# Mutations in an antibody Fv directed at ribosomal protein uL18

A lysine projects from a helix of the target, the bacterial large ribosomal subunit protein uL18, just ahead of a pair of serines. This helix end, with the neighbouring loops and strands, forms the site covered by a designed antibody Fv. All structures and binding effects described here are computed, and none is measured.

Target sequence: MADKNIEKNKRARRRRRRVRGSVFGTAECPRLTVAKSLKNIFAQIVDDEKMVTLTAAASNSQNVKSELKKGMTKTEVALKVGEIIAQIAKSSGVNRVVFDRNKHRYHGRIKAVADGARKGGLEF

Starting design: VH: EVQLQQSGAELVRPGALVKLSCKASGFSITSVLIHWVKQRPEQGLEWIGWIDAKIRKTIYDPRFRGKASITADTSSNTAYLQLSSLTSEDAAVYYCATLIRRSGDLTDYWGQGTTLTVSA VL: DIQMTQSPSSLFASLGGKVTITCKASQDISNVLAWFQHKPGKGPRLLIHYASFLQPGIPSRFSGSGSGRDYSFSISNLEPEDIATYYCLQMFYLWTFGGGTKLEIK

The two are predicted to dock like this:
Amino acid sequence: MADKNIEKNKRARRRRRRVRGSVFGTAECPRLTVAKSLKNIFAQIVDDEKMVTLTAAASNSQNVKSELKKGMTKTEVALKVGEIIAQIAKSSGVNRVVFDRNKHRYHGRIKAVADGARKGGLEF
Amino acid sequence: EVQLQQSGAELVRPGALVKLSCKASGFSITSVLIHWVKQRPEQGLEWIGWIDAKIRKTIYDPRFRGKASITADTSSNTAYLQLSSLTSEDAAVYYCATLIRRSGDLTDYWGQGTTLTVSA
Amino acid sequence: DIQMTQSPSSLFASLGGKVTITCKASQDISNVLAWFQHKPGKGPRLLIHYASFLQPGIPSRFSGSGSGRDYSFSISNLEPEDIATYYCLQMFYLWTFGGGTKLEIK
Repeated sequence: MADKNIEKNKRARRRRRRVRGSVFGTAECPRLTVAKSLKNIFAQIVDDEKMVTLTAAASNSQNVKSELKKGMTKTEVALKVGEIIAQIAKSSGVNRVVFDRNKHRYHGRIKAVADGARKGGLEF
Repeated sequence: EVQLQQSGAELVRPGALVKLSCKASGFSITSVLIHWVKQRPEQGLEWIGWIDAKIRKTIYDPRFRGKASITADTSSNTAYLQLSSLTSEDAAVYYCATLIRRSGDLTDYWGQGTTLTVSA
Repeated sequence: DIQMTQSPSSLFASLGGKVTITCKASQDISNVLAWFQHKPGKGPRLLIHYASFLQPGIPSRFSGSGSGRDYSFSISNLEPEDIATYYCLQMFYLWTFGGGTKLEIK
């Protein structure tokens, strides 16, 4: 019975990978993706096999705001969001990720989220 | 085989301090979080906090700040829960627990629990 | 912090019947919710994670559903082994257990 589910999941994973290109998150190694707006930064950890978001953190959410200090730059906030997403991911059992810069350049706030996530204990 | 082995039952006096242990085998405590959970029949399960031994960080539920202190010794692969200024409200069964993801599955691991009795 | 309100606190049901337990979160937890079974003298046991993902080896008569703040857990075709206390656990931000539901079967 588990073998049928494993093969079904493998086929679905191959299909989704072709659509997304090179970045694909599994349950054991989900995809850490980052989005930004003018004021805020959002991080999600996604299982592309099951098509679900396992956890998320945003600079404007209540749980994240309590960790922020007055006067932080947008890059400093991004670093903190990275640390926080790592901590809540690990609390639900996610320790390894593949990073998805979502077509953004790997610098600035996007890089800061990745740096914070590594500092918070995620491996990628 | 993944296992969490907790220290034995404790009988302590009010006002005292106790340190409970949780030894991991089959994995490193630096690869996951170790959670501590308090169980009383009338209050159910209460999350105390977690330790991330890799980055040496702890987080506590606000109700347990000042009461609980979670530490780890990576050389012995052991996490600890210290409870101070004990009262009858601290009498409970205490569990350590972790979650591990492998091949698409989330698996929970729990210690056997440590019974703490507080009596005058 | 995230609060979890679990209902009911206790249930009585007949063998072969069906029960439903609910948990409501104080904020959207994006399906990052688990259901645990706890029997006296044993540690808790994970039944369902991510609101609806049934653990390997758990019978299909156990099910979970919900989204946002509102979640449900059901056991159909009740068996004597199902006598236990059941807890929801949000894992979206830290951990918060629901108050628990003690299930008795007549």

The prefixes H: and L: mark the antibody's heavy and light chains, and residues without a prefix belong to the target. Numbering is sequential along each chain and follows no antibody scheme.

In the starting model, the helix lysine, Lys90, forms a salt bridge with H:Asp52, and H:Lys54 pairs with Glu123. CDR-H3 reaches Ser92 and the loop after it, while CDR-L2 lies against the strand from Val52 to Leu54. Each step mutates the working design, the best so far, and is compared with it.

## Step 1: L:Y50F + L:W95Q

L:Tyr50 rests on the Val52–Leu54 strand and hydrogen-bonds to the Thr53 backbone, while L:Trp95 in CDR-L3 bonds to the Ser91 backbone. Replacing both is predicted to diminish binding, and the pair is dropped.

Phenylalanine keeps the strand packing but lacks the hydroxyl for the bond, and glutamine only grazes Ser91. Either lost hydrogen bond could be responsible, as could the accompanying loss of CDR-H3 contacts.

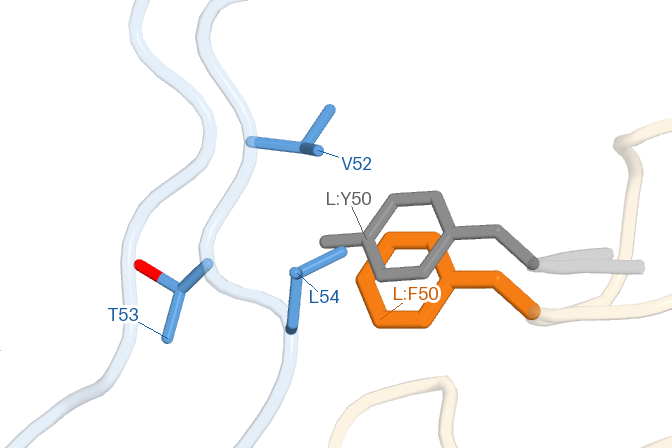
L:Y50F beside Val52, Thr53 and Leu54, with the old side chain gray, the new one orange and target residues blue. Each close-up shows one of several predicted models, with close polar atoms joined by dashes; only those that persist from model to model count as bonds in the text.

## Step 2: H:L106Y

H:Leu106 in CDR-H3 has only faint contact with Ser92 and Gly93. The tyrosine variant is a poorer predicted binder and is set aside.

The ring lies against Ser92 and gains a hydrogen bond to its backbone, but H:Arg101 loses its own bond there. In this setting, tyrosine seems to displace an interaction instead of adding one.

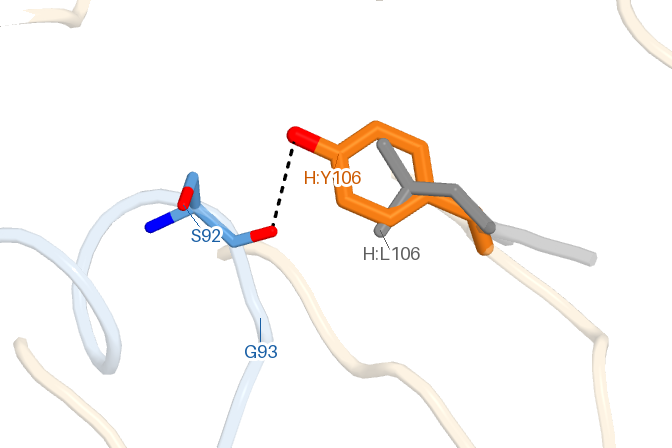
H:L106Y near Ser92 and Gly93.

## Step 3: H:R101V + L:V32M + L:F92L

H:Arg101 bonds to the Ser92 backbone and lies along Gly93 and Val94. L:Val32 in CDR-L1 skims Leu54, and L:Phe92 in CDR-L3 skims Thr55, Ala56, Asn63 and Ile88. The predicted effect is strongly negative, so none of the three is kept.

Valine meets Ala27 and Glu28 instead of the arginine's partners, and both light-chain replacements remain marginal. Shortening H:101 is a plausible cause, although L:Tyr50 and L:Tyr93 also lose packing and no mutation is isolated.

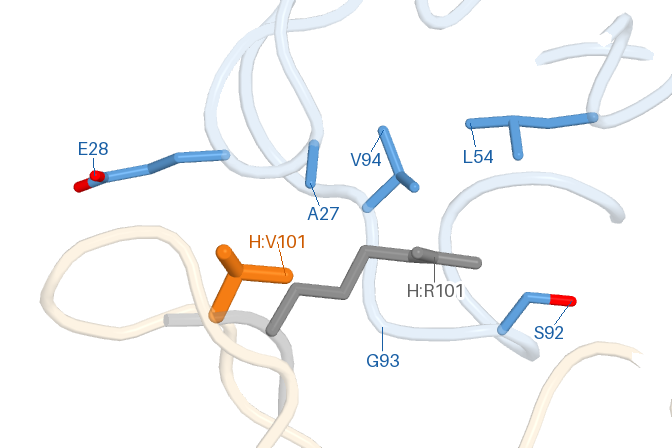
H:R101V with Ala27, Glu28, Ser92, Gly93 and Val94.

## Step 4: H:L106Q

Glutamine replaces H:Leu106, at the fringe of Ser92 and Gly93. Predicted binding is essentially unchanged, and leucine stays.

The glutamine finds no lasting partner, and gains elsewhere appear to offset losses. Leucine probably contributes little directly.

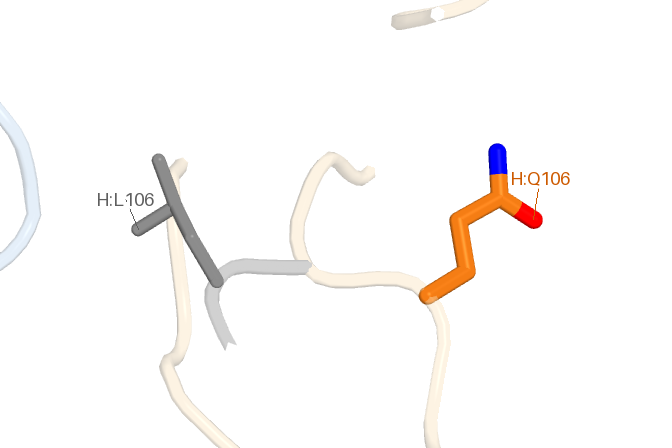
H:L106Q with the old binder overlaid on the new pose and no target residue near enough to draw.

## Step 5: H:D52N + L:L94G

H:Asp52 in CDR-H2 holds the salt bridge to Lys90, and L:Leu94 in CDR-L3 brushes Ser91. The variant is about level by the score and is not adopted.

Neutral asparagine gives up the salt bridge but bonds to the Gly120 backbone. Glycine remains peripheral, while its neighbours L:Met91 and L:Tyr93 gain bonds to Ser91 and Gln87. These additions may compensate for the lost charge pair.

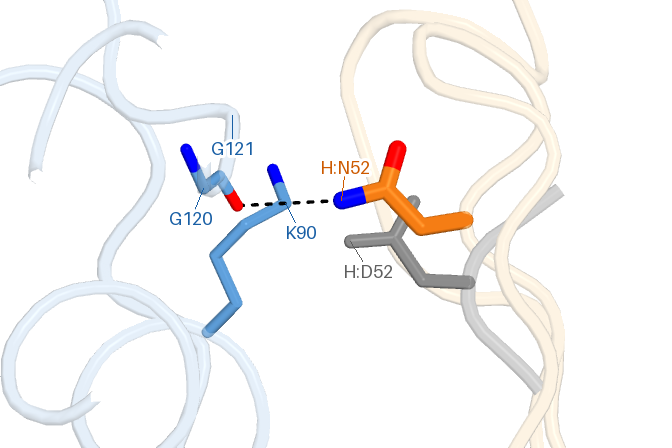
H:D52N with Lys90, Gly120 and Gly121.

## Step 6: H:V32P + H:L99K

H:Val32 in CDR-H1 lightly touches Asn95, and H:Leu99 in CDR-H3 sits against Ser92. This variant is far inferior by the score and is discarded.

The model cannot place the antibody reliably, so no new contacts can be read. Proline may distort CDR-H1, or lysine may bury an unpaired charge.

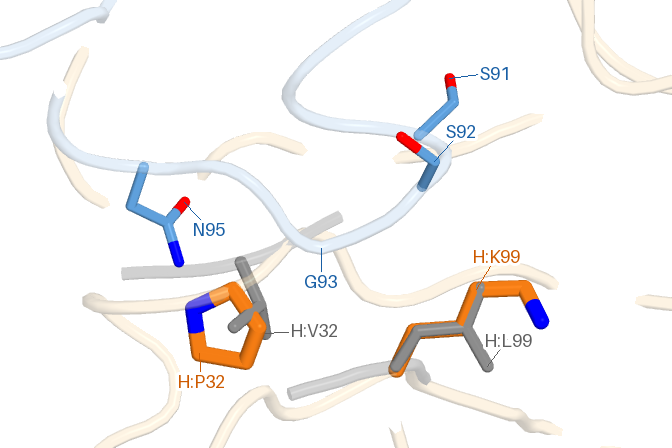
H:V32P + H:L99K with Ser91, Ser92, Gly93 and Asn95.

## Step 7: H:R101Y + L:L94H

These mutations replace the arginine lying along Ser92 to Val94 and the leucine at the edge of Ser91. Together they are predicted to boost binding, and both enter the working design.

H:Tyr101 fits against Pro30, Leu54 and Val94, hydrogen-bonds to Asp47 and pairs its backbone with that of Gly93. L:His94 and L:Met91 gain backbone bonds to Ser91. A ring with a polar tip seems suited to a nonpolar patch bordered by a carboxylate, but the credit cannot be divided between the mutations.

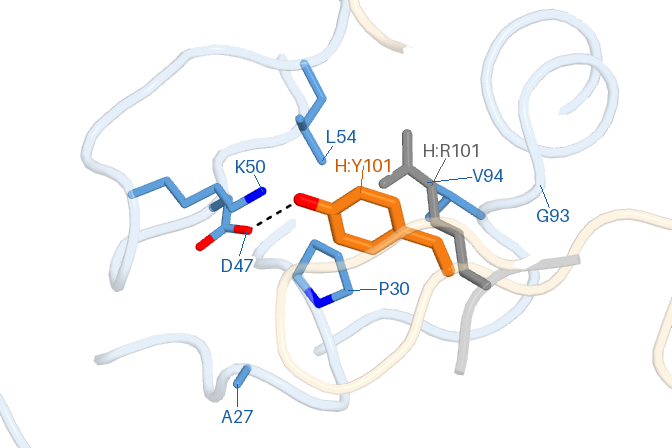
H:R101Y with Pro30, Asp47, Leu54, Gly93 and Val94.

## Step 8: H:L33P

H:Leu33 in CDR-H1 leans on Lys90. Proline has a negative predicted effect and is not retained.

It still meets Lys90, and several heavy-chain contacts appear, but L:Met91 loses its bond to Ser91. The contacts do not clearly explain the decline.

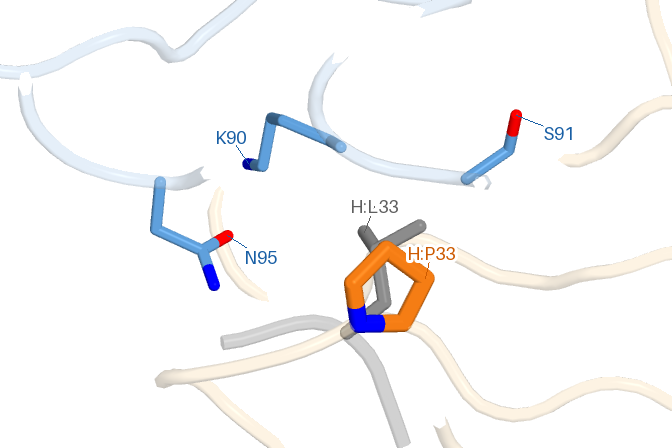
H:L33P with Lys90, Ser91 and Asn95.

## Step 9: H:L33P + L:M91P

Proline replaces both H:Leu33, next to Lys90, and L:Met91, which touches Ser92 and bonds through its backbone to Ser91. The result is a poorer predicted binder, leaving the working design as it was.

Both prolines preserve the earlier contacts, and L:Phe92 adds a backbone bond to Ser91. The loss of that residue's bond to L:91 is therefore unlikely to be the whole explanation for step 8; strain in the loops is a possibility.

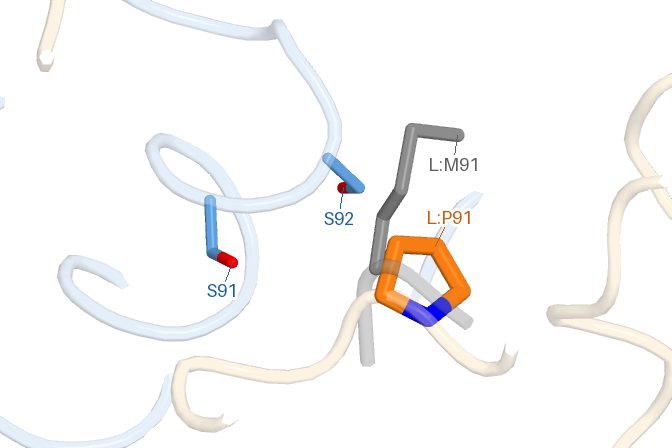
L:M91P beside Ser91 and Ser92.

## Step 10: H:I100V

H:Ile100 in CDR-H3 makes only glancing contact with Gly93. Trimming it to valine is predicted to diminish binding, so isoleucine remains.

Valine is just as peripheral, but the adjacent H:Tyr101 moves toward Ala27 and Glu28, losing Pro30 and its bond to Asp47. Isoleucine probably helps aim the tyrosine.

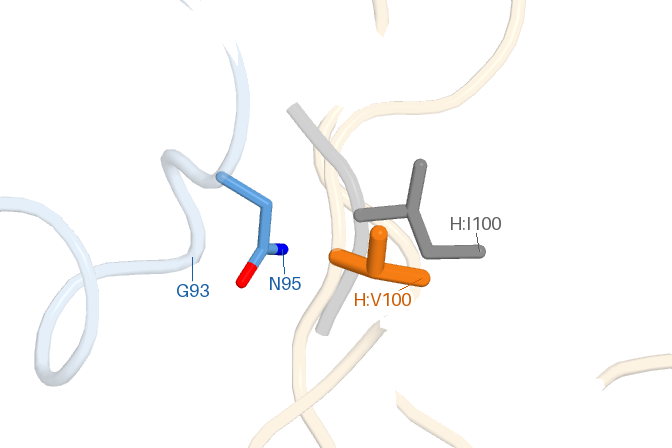
H:I100V near Gly93 and Asn95.

## Step 11: L:V32L

L:Val32 falls just short of firm contact with Leu54 and Ser92. The leucine variant is superior by the score and becomes the working design.

The longer side chain settles against Ser92 with no other contact changes, suggesting that it fills a small gap. Length alone may not suffice, since methionine made only faint contact among the mutations of step 3.

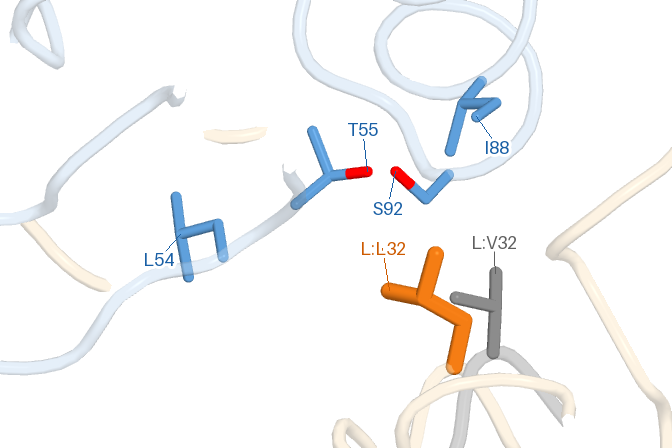
L:V32L with Leu54, Thr55, Ile88 and Ser92.

## Step 12: H:Y101W

H:Tyr101 contacts Pro30, Leu54 and Val94 and bonds to Asp47 and the Gly93 backbone. Tryptophan is predicted to diminish binding sharply and is rejected.

The indole lies against Ala27, Glu28 and Gly93, with neither hydrogen bond. It is probably too bulky for the tyrosine's niche, and it has no hydroxyl for Asp47. Polar contacts gained elsewhere do not make up the difference.

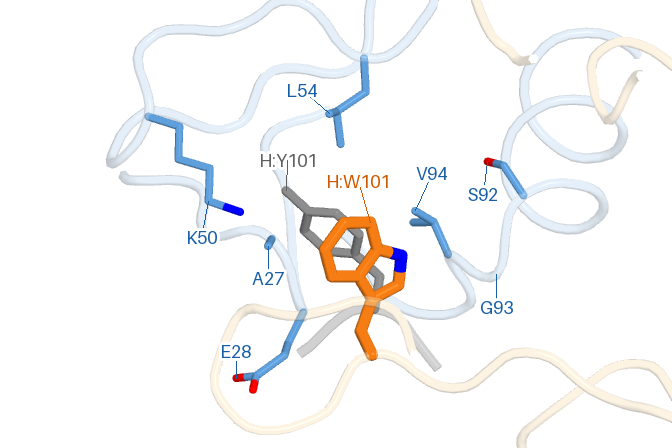
H:Y101W with Ala27, Glu28, Leu54, Gly93 and Val94.

## Step 13: H:L106Y

Tyrosine again replaces H:Leu106 at the margin of Ser92 and Gly93, now alongside H:Tyr101 and L:Leu32. The predicted effect is strongly negative, and leucine is kept.

The ring touches Ser92 without the hydrogen bond of step 2. No lost contact accounts for so large a drop, though the surrounding loops may accommodate the ring poorly.

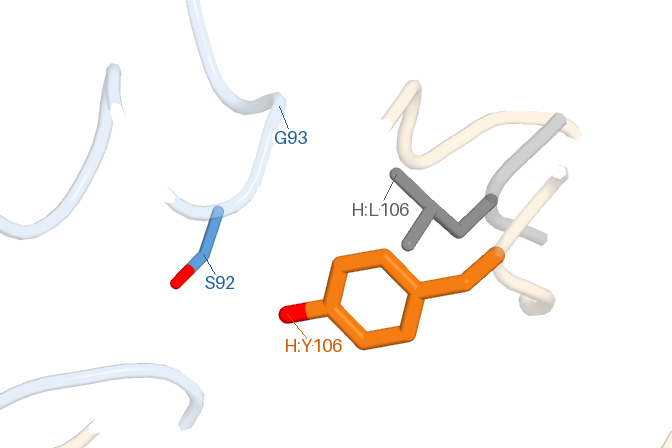
H:L106Y next to Ser92 and Gly93.

## Step 14: H:S103I + H:G104K

Both CDR-H3 residues make backbone-to-backbone bonds with Ala27, and the backbone of H:Gly104 also bonds to Lys50. The double mutant is inferior by the score and goes no further.

These bonds disappear, the isoleucine backbone engages Glu28, and H:Tyr101 loses Pro30 and Asp47. Larger side chains may reshape the turn, and the new lysine may be repelled by Lys50.

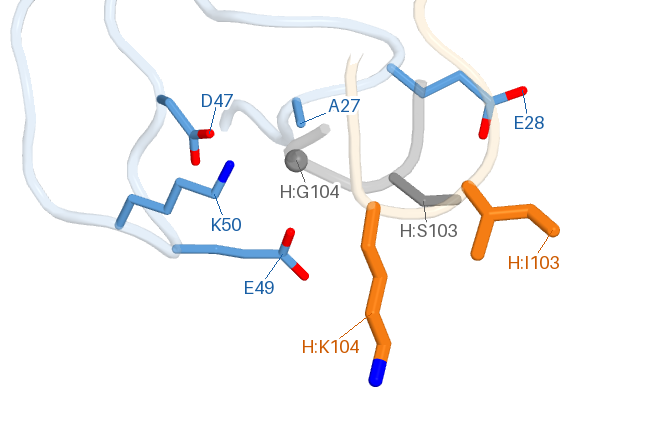
H:S103I + H:G104K with Ala27, Glu28, Asp47 and Lys50.

## Step 15: H:D105N + L:F53R + L:Y93F

H:Asp105 forms a salt bridge with Lys50, L:Phe53 covers Lys50 and Val52, and L:Tyr93 rests on Gln87. The combination gives a poorer predicted binder and is not carried forward.

Arginine keeps the packing, but asparagine has no stable partner, L:Phe93 only skims Gln87 and Ile88, and H:Gly104 releases Lys50. Removing a negative charge and adding a positive one beside that lysine is a likely cost, though the mutations are not separated.

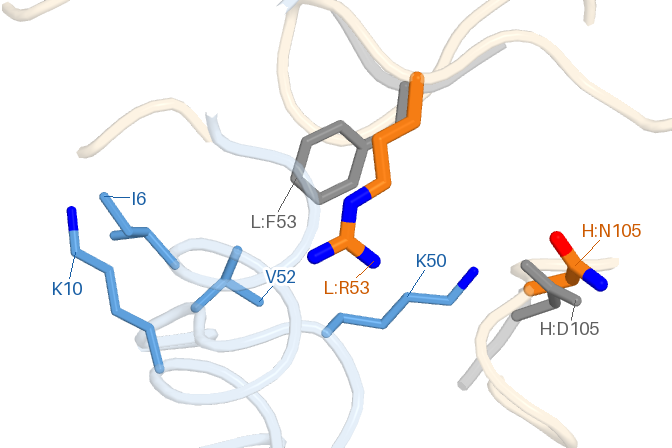
H:D105N + L:F53R with Ile6, Lys10, Lys50 and Val52.

## Step 16: H:D52T

Threonine replaces H:Asp52, the salt-bridge partner of Lys90. The variant is a much poorer predicted binder, and aspartate stays.

Threonine hardly reaches the lysine and, unlike the asparagine of step 5, finds no substitute bond at Gly120. This position appears to need a polar interaction with the target.

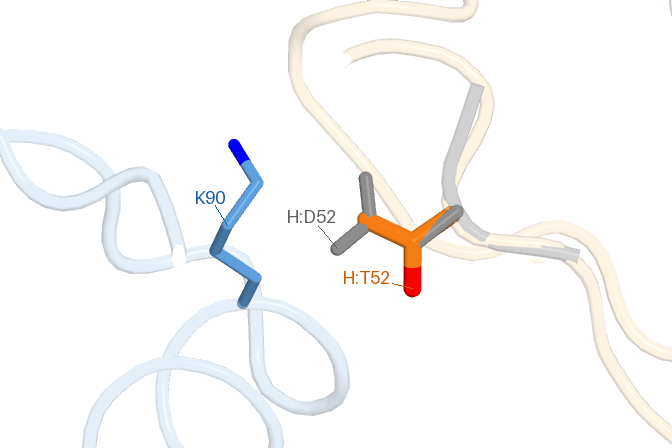
H:D52T near Lys90, with the old binder overlaid on the new pose.

## Step 17: H:L33P + H:S103G + H:L106Y

H:Leu33 contacts Lys90, H:Ser103 pairs with the Ala27 backbone, and H:Leu106 borders Ser92 and Gly93. Changing all three is predicted to boost binding, and the mutations are kept.

The antibody shifts on the target. H:Pro33 now meets Ser91 and Gly93, H:Tyr106 lies against Ser92, and H:Gly103 almost leaves Ala27. H:His35 and H:Ser31 gain bonds to Ser91 and Asn95, while H:Tyr101 loses Pro30 and its Gly93 bond, and L:Tyr50 its Thr53 bond.

The proline and tyrosine were each unfavorable alone. Glycine may loosen CDR-H3 enough to allow a pose that suits them, but it is never tested separately, so the gain belongs to the combination.

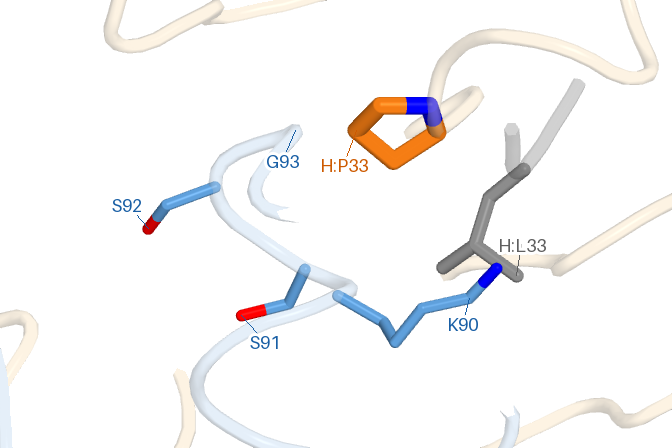
H:L33P with Lys90, Ser91, Ser92 and Gly93.

## The resulting design

The best design overall carries H:L33P + H:R101Y + H:S103G + H:L106Y + L:V32L + L:L94H. It is a far better predicted binder than the starting design, and its interface is modelled with confidence.

Final sequence: VH: EVQLQQSGAELVRPGALVKLSCKASGFSITSVPIHWVKQRPEQGLEWIGWIDAKIRKTIYDPRFRGKASITADTSSNTAYLQLSSLTSEDAAVYYCATLIYRGGDYTDYWGQGTTLTVSA VL: DIQMTQSPSSLFASLGGKVTITCKASQDISNLLAWFQHKPGKGPRLLIHYASFLQPGIPSRFSGSGSGRDYSFSISNLEPEDIATYYCLQMFYHWTFGGGTKLEIK

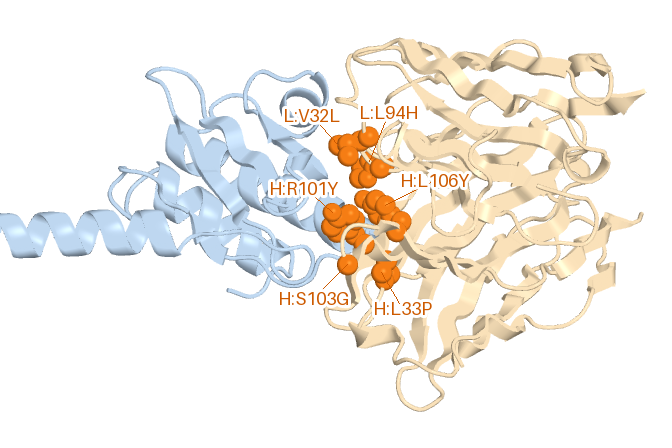
The whole final complex, with the target pale blue, the binder pale orange and side chains that differ from the start as orange spheres.

## What the target wants from a binder

The predictions favor tyrosine at H:101, where a ring can lie against Leu54 and offer a hydroxyl to Asp47. They also favor retaining its likely supports, H:Ile100 and H:Gly104. The target's lysines are matched by aspartates, H:Asp52 for Lys90 and H:Asp105 for Lys50, while H:Lys54 meets Glu123.

Around Ser91 and Ser92, the preferred models combine close packing with backbone hydrogen bonds, with H:Trp50 and H:His35 on the helix. The Val52–Leu54 strand takes aromatic or nonpolar side chains at L:50 and L:53, with leucine favored over valine at L:32.

The predictions disfavor tryptophan at H:101 and threonine at H:52. Less certainly, because the mutations came in groups, they argue against valine at H:101, bulk at H:103 and H:104, added positive charge near Lys50, and the pairing of H:Pro32 with H:Lys99. H:Pro33 and H:Tyr106 are favored only together with H:Gly103, so their predicted value depends on the surrounding loops and the pose.